The target is the molybdopterin synthase sulfur carrier subunit from Secundilactobacillus.

Target sequence: MGGMTMQLKVKLFAMLREQLGETVTLNLGDKATAEAVKPALIERFPAAKPILETARLAINQDFVSDEAMTLAPGDEVALIPPVSGG

Starting nanobody, numbered sequentially along the chain: QVQLQESGGGLVQAGGSLRLSCTYSGQLSSDYHLGWFRQAPGKERETVATISVSSGALQYADAVKGRFTISRDNAKDTVYLEMNSLKPEDTAVYYCASGRVVDGRYFFDNWGQGTQVTVSS

Structure prediction before any mutation:
Amino acid sequence: MGGMTMQLKVKLFAMLREQLGETVTLNLGDKATAEAVKPALIERFPAAKPILETARLAINQDFVSDEAMTLAPGDEVALIPPVSGG
Amino acid sequence: QVQLQESGGGLVQAGGSLRLSCTYSGQLSSDYHLGWFRQAPGKERETVATISVSSGALQYADAVKGRFTISRDNAKDTVYLEMNSLKPEDTAVYYCASGRVVDGRYFFDNWGQGTQVTVSS
Repeated sequence: MGGMTMQLKVKLFAMLREQLGETVTLNLGDKATAEAVKPALIERFPAAKPILETARLAINQDFVSDEAMTLAPGDEVALIPPVSGG
Repeated sequence: QVQLQESGGGLVQAGGSLRLSCTYSGQLSSDYHLGWFRQAPGKERETVATISVSSGALQYADAVKGRFTISRDNAKDTVYLEMNSLKPEDTAVYYCASGRVVDGRYFFDNWGQGTQVTVSS
């Protein structure tokens, strides 16, 4: 157990913003990767699991393609739900 | 799933002109934007120009207003950047990209490989 953590502010958009607010602060390990974000949010907001599972993560305005990407404390992390068809 | 391919870059003297092309394939939803972005060595990527898929609305960075024109040919699935009055500070790799605008913010989905533009004095 390394004992080091970082605070990560996750910005929420669209219907996630409406349901959970504009930002959520998570405490993650200092070597956490992008794949840690959704499970941490689901643990805190279990009722929002369906929408959290379908949302896409973006780091510094780029949608994440590699979930093993390491997070840094200065990264701008955003979670964007899918656009519903018609 | 949208694939993007840039072409038209090269070496040009200051004051000259180039036209960049970007062909795209795949489905573009109506909430998407297409755009040109650039990155010089050691600098952050910056927006050059964007066009809304649904409305055709255009936006330009201040540094290129009046010199660059973005346009789209839907029949050829191509977006263009016409660059006139080029300056050495326009030297960069130019990328075509597509993404969503959500709550007034851009989130980029797909990027081309980039095309080098070098403007010599």

All structures and binding effects described here were predicted by computation, not measured.

Round 1 changed the binder's Asp31 to Asn in CDR1, and Arg100 to Trp and Asp103 to Asn in CDR3. Asp31 had grazed the target's Val83 and Arg100 had rested against it, while Asp103 met the target's Phe13, Ala14 backbone and Arg17. Predicted affinity was far lower, and the starting design remained the reference. No reliable pose emerged. Neutral Asn cannot keep the salt bridge to Arg17, which may have contributed.

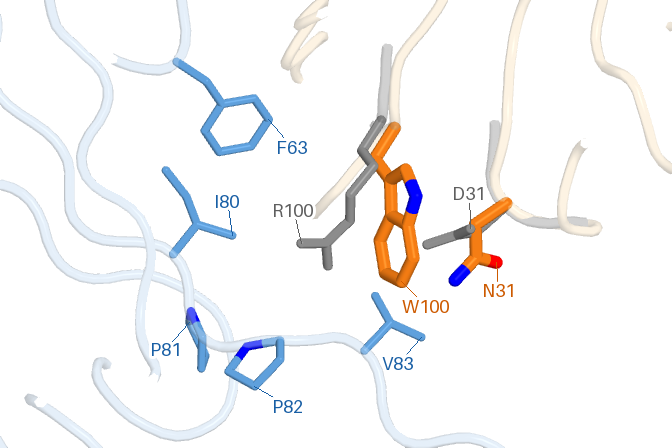
Arg100 to Trp and Asp31 to Asn, overlaid on the reference pose near target Phe63, Ile80 and Val83, with old side chains gray, new ones orange and target residues blue. Each close-up shows one of several predicted models, with close polar atoms joined by dashes; the description keeps to bonds found in a majority of the models.

Round 2 combined Asp31 to Val with Phe107 to Gln and Phe108 to His in CDR3. Phe107 had nestled among the target's Phe13, Ala58, Gln61, Phe63, Ala78 and Ile80, and the Phe108 backbone had hydrogen-bonded to the backbone of Gln61 and Phe63. The variant underperformed badly in silico and could not be placed with confidence. A polar amide at 107 probably suited that largely hydrophobic patch poorly.

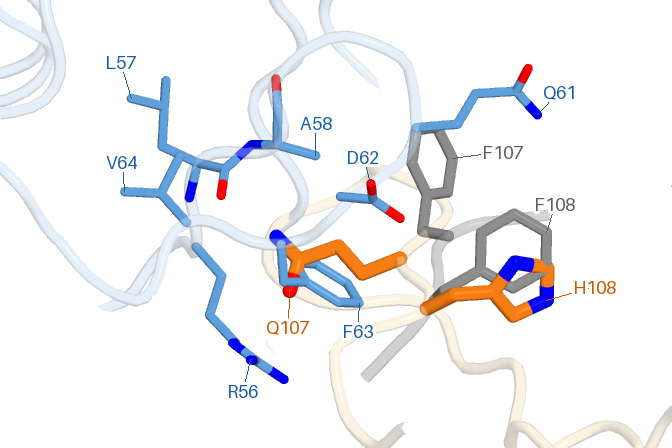
Phe107 to Gln and Phe108 to His, overlaid on the reference pose near target Ala58, Gln61 and Phe63.

Round 3 introduced Asp31 to Ile, Val102 to Leu, Phe107 to Ala and Phe108 to Gly. Val102, in CDR3, had shared the target's Phe13 and Ile80 with Phe107. Predicted affinity fell steeply, and the binding mode was uncertain. Ala would leave most of the ring's space empty, and Gly may have loosened the hydrogen-bonded backbone next to it.

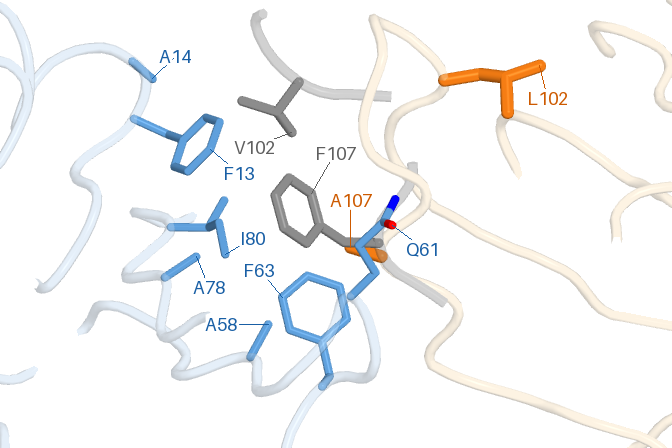
Phe107 to Ala and Val102 to Leu, overlaid on the reference pose near target Phe13, Phe63 and Ile80.

In round 4, the mutations were Asp103 to Met, Tyr106 to Gln and Phe107 to Gln. Tyr106, also in CDR3, had used its backbone to hydrogen-bond to the target's Gln61. This design fell far below the reference in silico, with no dependable pose. It had given up both an acid and a well-packed ring, and either loss could have been responsible.

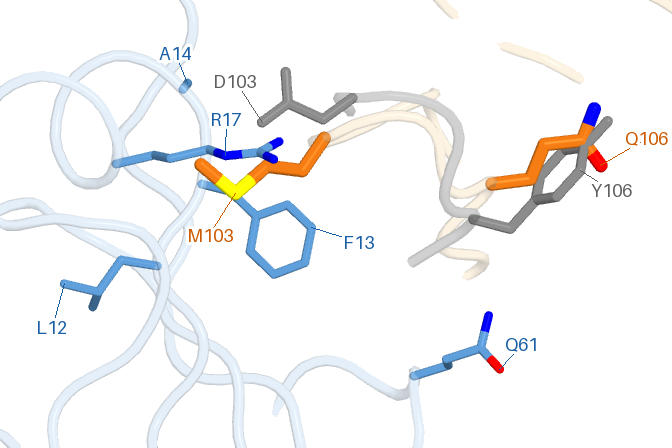
Asp103 to Met and Tyr106 to Gln, overlaid on the reference pose near target Phe13, Arg17 and Gln61.

Round 5 tested Arg100 to Val, Arg105 to Lys and Tyr106 to Gln. Arg105 of CDR3 had lain against the target's Phe13 and formed a salt bridge with Glu76, close to the like-charged Lys11. Predicted affinity was lower, and the pose was unresolved. Lys keeps the charge but lacks the flat guanidinium group, which may have served better between an aromatic ring and a carboxylate.

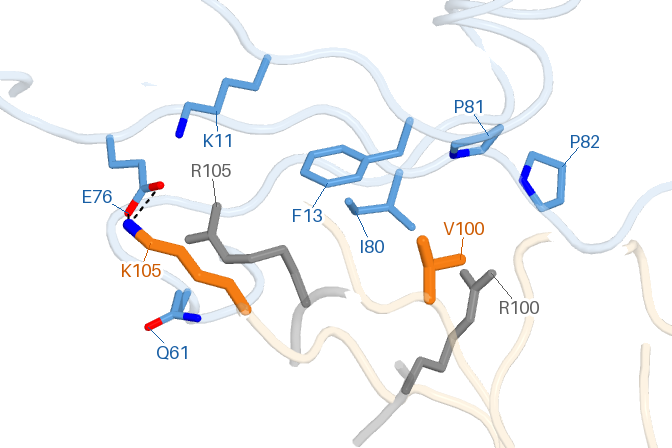
Arg105 to Lys and Arg100 to Val, with target Lys11, Phe13, Glu76 and Ile80.

Round 6 changed Arg100 to Ile, Tyr106 to Glu and Phe107 to His, at positions that had touched the target's Val83, Gln61 and hydrophobic patch, respectively. The result was a large drop in predicted affinity and no trustworthy complex. His is aromatic, but it was perhaps too small and polar to stand in for Phe.

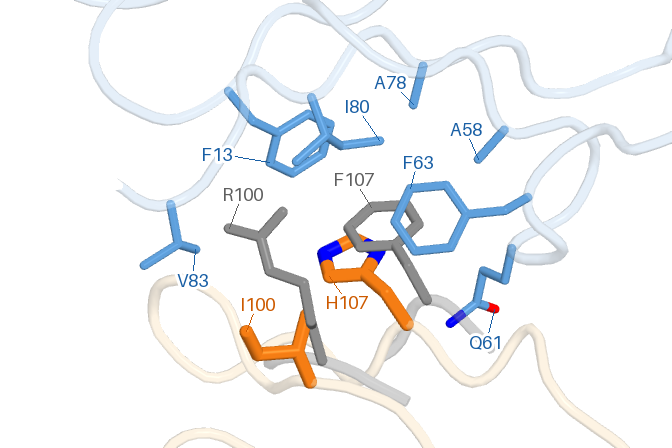
Phe107 to His and Arg100 to Ile, overlaid on the reference pose near target Phe13, Phe63, Ile80 and Val83.

Round 7 brought together Tyr106 to His, Phe107 to Leu and Asp109 to Gln. Asp109, late in CDR3, had formed a salt bridge with the target's Arg56 and leaned on Phe63. The variant underperformed by a wide margin in silico, its placement uncertain. Leu preserved hydrophobicity without the ring's shape, and Gln removed the charge, so both were plausible causes.

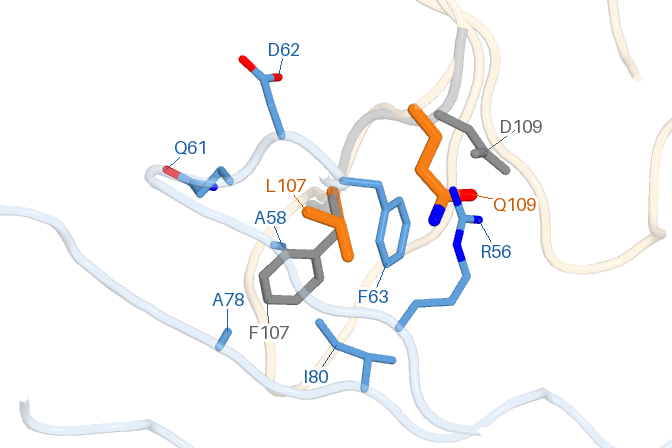
Phe107 to Leu and Asp109 to Gln, overlaid on the reference pose near target Arg56, Phe63 and Ile80.

Round 8 made Ser29 to Pro in CDR1, Ser52 to Pro and Leu58 to Ile in CDR2, and Asp109 to Glu. Of these binder residues, only Asp109 had touched the target consistently. Predicted affinity was higher, and the design became the reference with all four mutations. Glu109 kept the salt bridge to the target's Arg56 but lost the Phe63 contact, and the others still made no steady contact. The longer acid may have reached Arg56 more comfortably, or the prolines may have stiffened their loops.

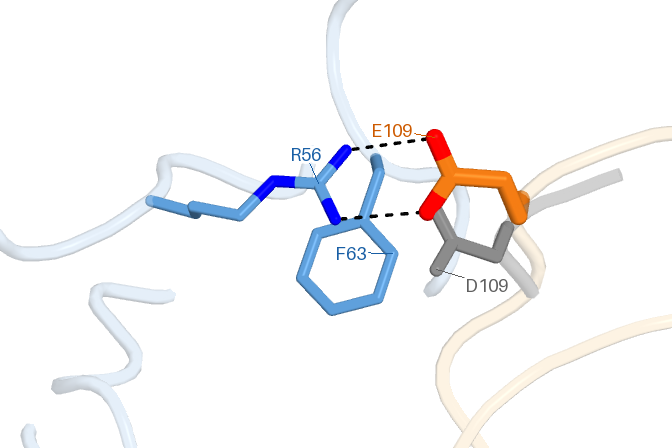
Asp109 to Glu, with target Arg56 and Phe63.

Round 9 tried Val102 to Met, Phe108 to Tyr and Glu109 to Gln. Val102 had touched the target's Phe13 and Ile80, Phe108 now rested on Gln61 besides making its backbone bonds, and Glu109 paired with Arg56. Predicted affinity dropped sharply, with no convincing pose. Gln matches Glu in size, so lost charge was a likely factor, although the bulkier residues at 102 and 108 could also have interfered.

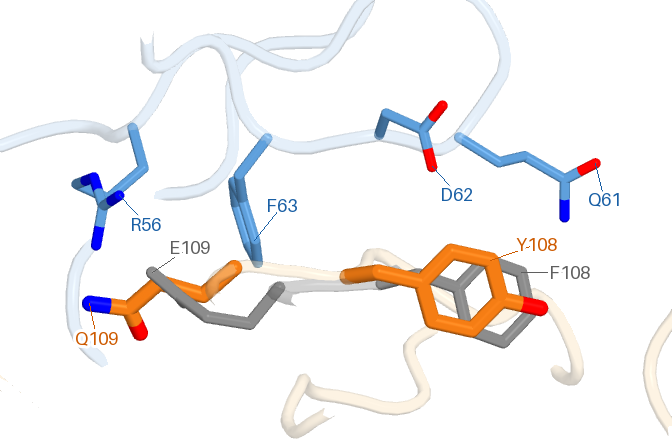
Phe108 to Tyr and Glu109 to Gln, with target Arg56, Gln61 and Phe63.

Round 10 comprised Asp103 to Glu, Arg105 to Lys, Phe107 to Ser and Phe108 to Leu. The original residues had gripped the target around Phe13 and Gln61, with salt bridges to Arg17 and Glu76. In silico, the reference far outperformed this variant, whose pose was unreliable. Both charges were conserved, but that apparently could not offset their altered geometry or a small, polar Ser at 107.

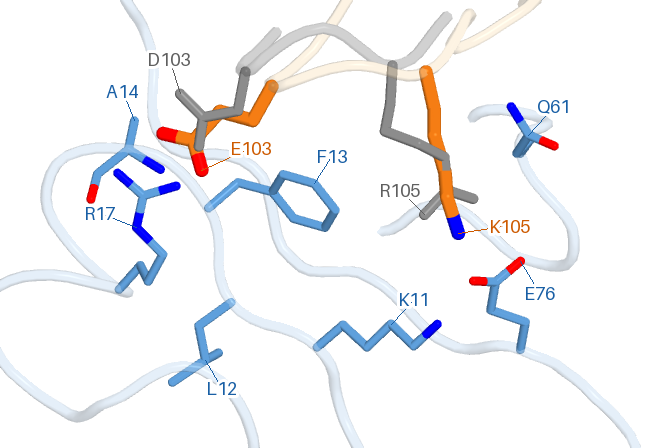
Asp103 to Glu and Arg105 to Lys, overlaid on the reference pose near target Phe13, Arg17 and Glu76.

Round 11 changed Tyr32 to Leu in CDR1, Arg100 to Ile and Tyr106 to Phe. Tyr32 had brushed the target's Arg56 and Phe63, Arg100 now lay on Phe63, and Tyr106 bonded to Gln61. The variant outperformed the reference in silico and replaced it. Leu32 made no steady contact, Ile100 stayed on Phe63, and Phe106 kept the backbone hydrogen bond, which needs no side-chain hydroxyl. These similar contacts did not explain the gain.

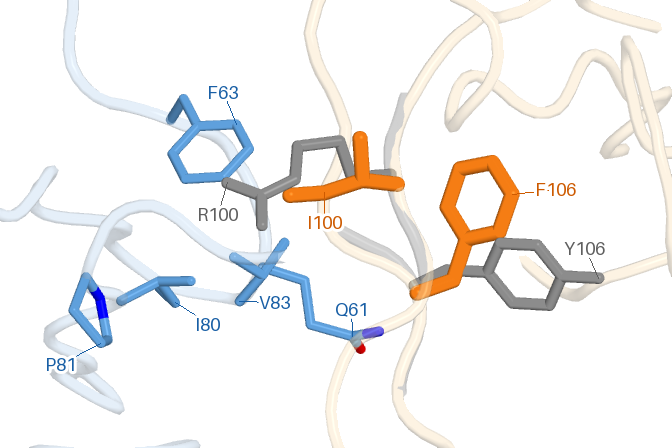
Arg100 to Ile and Tyr106 to Phe, with target Gln61, Phe63 and Ile80.

Round 12 applied Asp103 to Asn, Phe107 to Ile and Glu109 to Lys. The two acids had paired with the target's Arg17 and Arg56, and Glu109 now also touched Phe63. Predicted affinity was much lower, and no pose was well supported. Neither salt bridge could survive, Lys would probably repel Arg56, and branched Ile may have fitted the ring's site poorly.

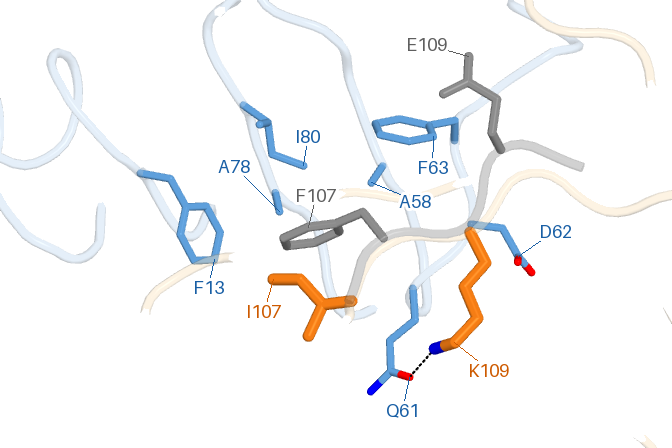
Phe107 to Ile and Glu109 to Lys, with target Phe13, Asp62, Phe63 and Ile80.

In round 13, the mutations were Arg105 to Lys, Phe106 to Ser and Phe107 to Asn, along a stretch that had contacted the target's Glu76, Gln61 and hydrophobic patch. The design underperformed heavily in silico and lacked a clear binding mode. Exchanging adjacent rings for small polar groups presumably cost packing and may have reshaped the loop.

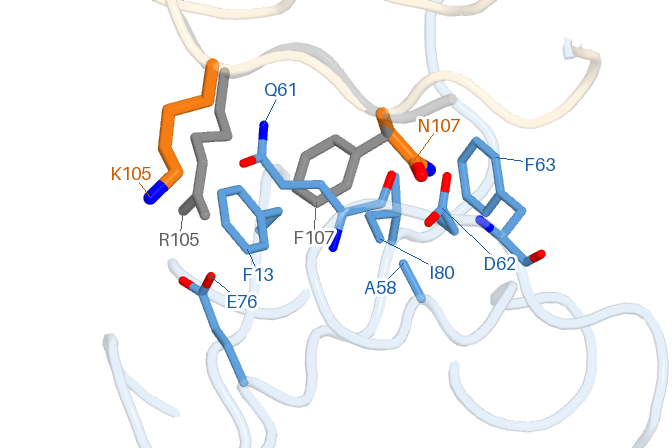
Phe107 to Asn and Arg105 to Lys, overlaid on the reference pose near target Phe13, Phe63 and Glu76.

Round 14 combined Asp31 to Tyr, Ile100 to Arg, Phe106 to Tyr and Glu109 to Leu. These positions had grazed the target's Val83, rested on Phe63, bonded to Gln61 and paired with Arg56, respectively. Predicted affinity was far below that of the reference, and the pose was doubtful. Arg100 and Tyr106 had been tolerated before, so suspicion fell on the lost acid at 109 or the bulky Tyr31.

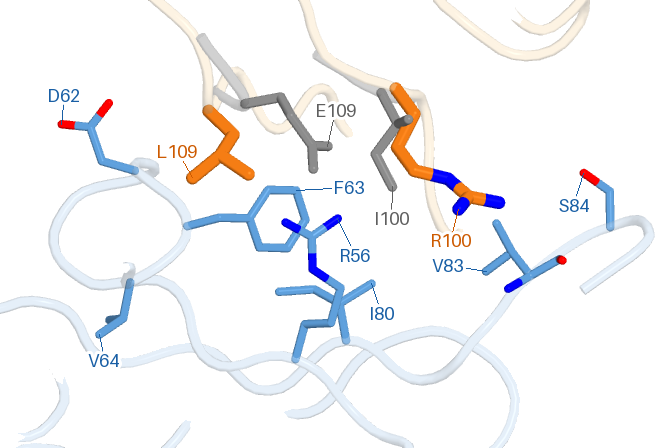
Glu109 to Leu and Ile100 to Arg, overlaid on the reference pose near target Arg56, Phe63 and Val83.

Round 15 introduced Asp103 to Trp, Arg105 to Lys and Phe107 to Asp, all at residues that had touched the target's Phe13. A large loss of predicted affinity followed, with no credible pose. Trp could not pair with the target's Arg17, and burying a carboxylate at 107 would probably carry a heavy desolvation cost.

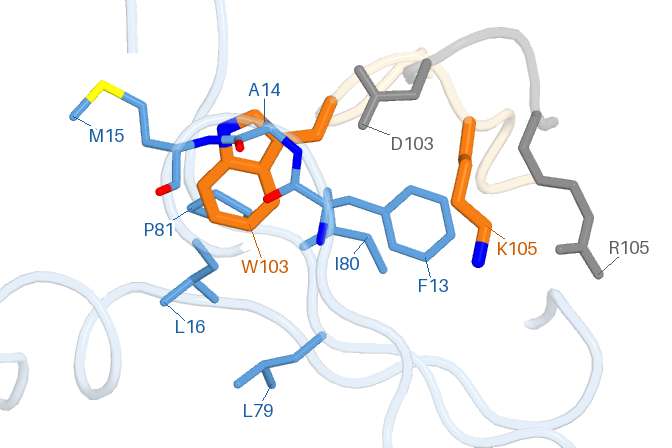
Asp103 to Trp and Arg105 to Lys, overlaid on the reference pose near target Phe13, Ala14 and Ile80.

Round 16 made Gly99 to Phe, Ile100 to Arg and Phe106 to Tyr. Gly99, in CDR3, had made no steady contact, whereas Ile100 touched the target's Phe63 and Phe106 its Gln61. Predicted affinity rose, making this the new reference. Arg100 lay on Phe63 despite the nearby positive charge of the target's Arg56, and Tyr106 kept the backbone bond. Phe99 did not steadily touch the target. It may have restrained the loop, but the contacts left the gain unexplained.

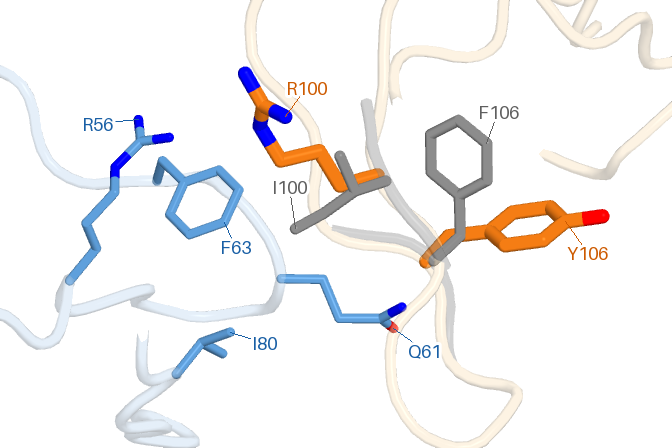
Ile100 to Arg and Phe106 to Tyr, with target Arg56, Gln61 and Phe63.

Round 17 changed Ser30 to Asn and Asp31 to Glu in CDR1, together with Glu109 to Asp. Ser30 and Asp31 had skimmed the target's Gly86 and Gly85, and Glu109 had engaged Arg56 and Phe63. The variant greatly underperformed in silico. Asn30 had no steady contact, Glu31 settled against the target's Val83, and Asp109 retained both partners. The contacts offered no clear cause for so large a drop.

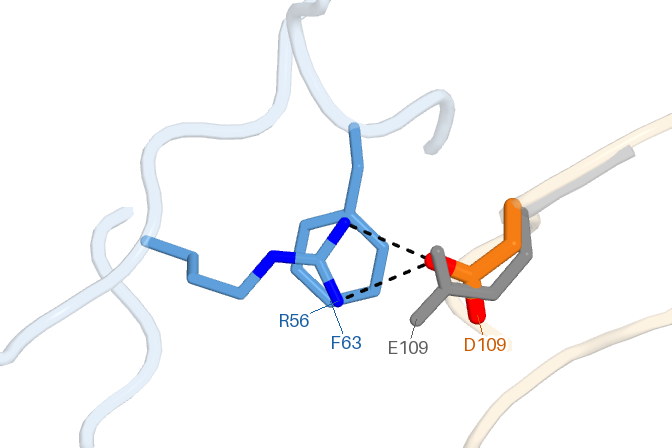
Glu109 to Asp, with target Arg56 and Phe63.

The best design was that of round 16, with a confidently modelled interface and far higher predicted affinity than the start. It carried Ser29 to Pro, Tyr32 to Leu, Ser52 to Pro, Leu58 to Ile, Gly99 to Phe and Asp109 to Glu.

Final sequence: QVQLQESGGGLVQAGGSLRLSCTYSGQLPSDLHLGWFRQAPGKERETVATIPVSSGAIQYADAVKGRFTISRDNAKDTVYLEMNSLKPEDTAVYYCASFRVVDGRYFFENWGQGTQVTVSS

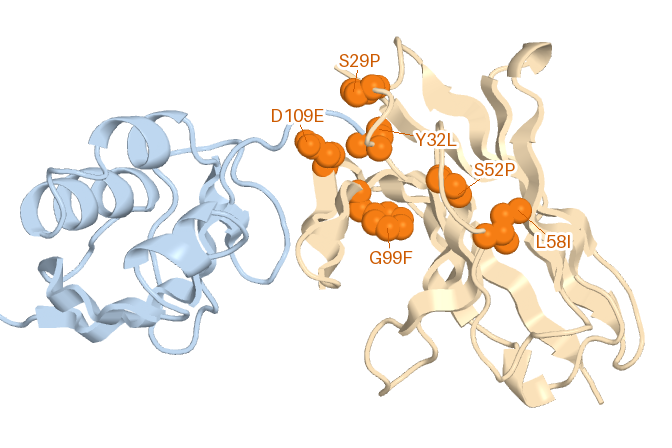
The whole final complex, with the target pale blue, the binder pale orange and side chains that differ from the start as orange spheres.

For this target, the predictions favored an interface carried by CDR3. At its center, the binder's Phe107 filled the hydrophobic patch around the target's Phe13, Phe63 and Ile80, with compact Val102 alongside. Complementary charges surrounded it: Asp103 for the target's Arg17, Arg105 for Glu76, and an acid at 109, Glu in the best design, for Arg56. Aromatic residues at 106 and 108 bound the target's Gln61 to Phe63 segment through backbone hydrogen bonds, and the binder's framework Trp111 hydrogen-bonded to the target's Asp62. Position 100 accepted Arg or Ile against Phe63, and 106 accepted Tyr or Phe.

The predictions argued against replacing Phe107, even with another hydrophobic residue, against removing either acid, and against swapping Arg105 for Lys. Variants altering Asp31, Val102 or Phe108 also all underperformed. No mutation was tested alone, so these preferences remain inferences. The predicted gains came when the central contacts were preserved and changes fell mostly at the edge of the interface or outside it.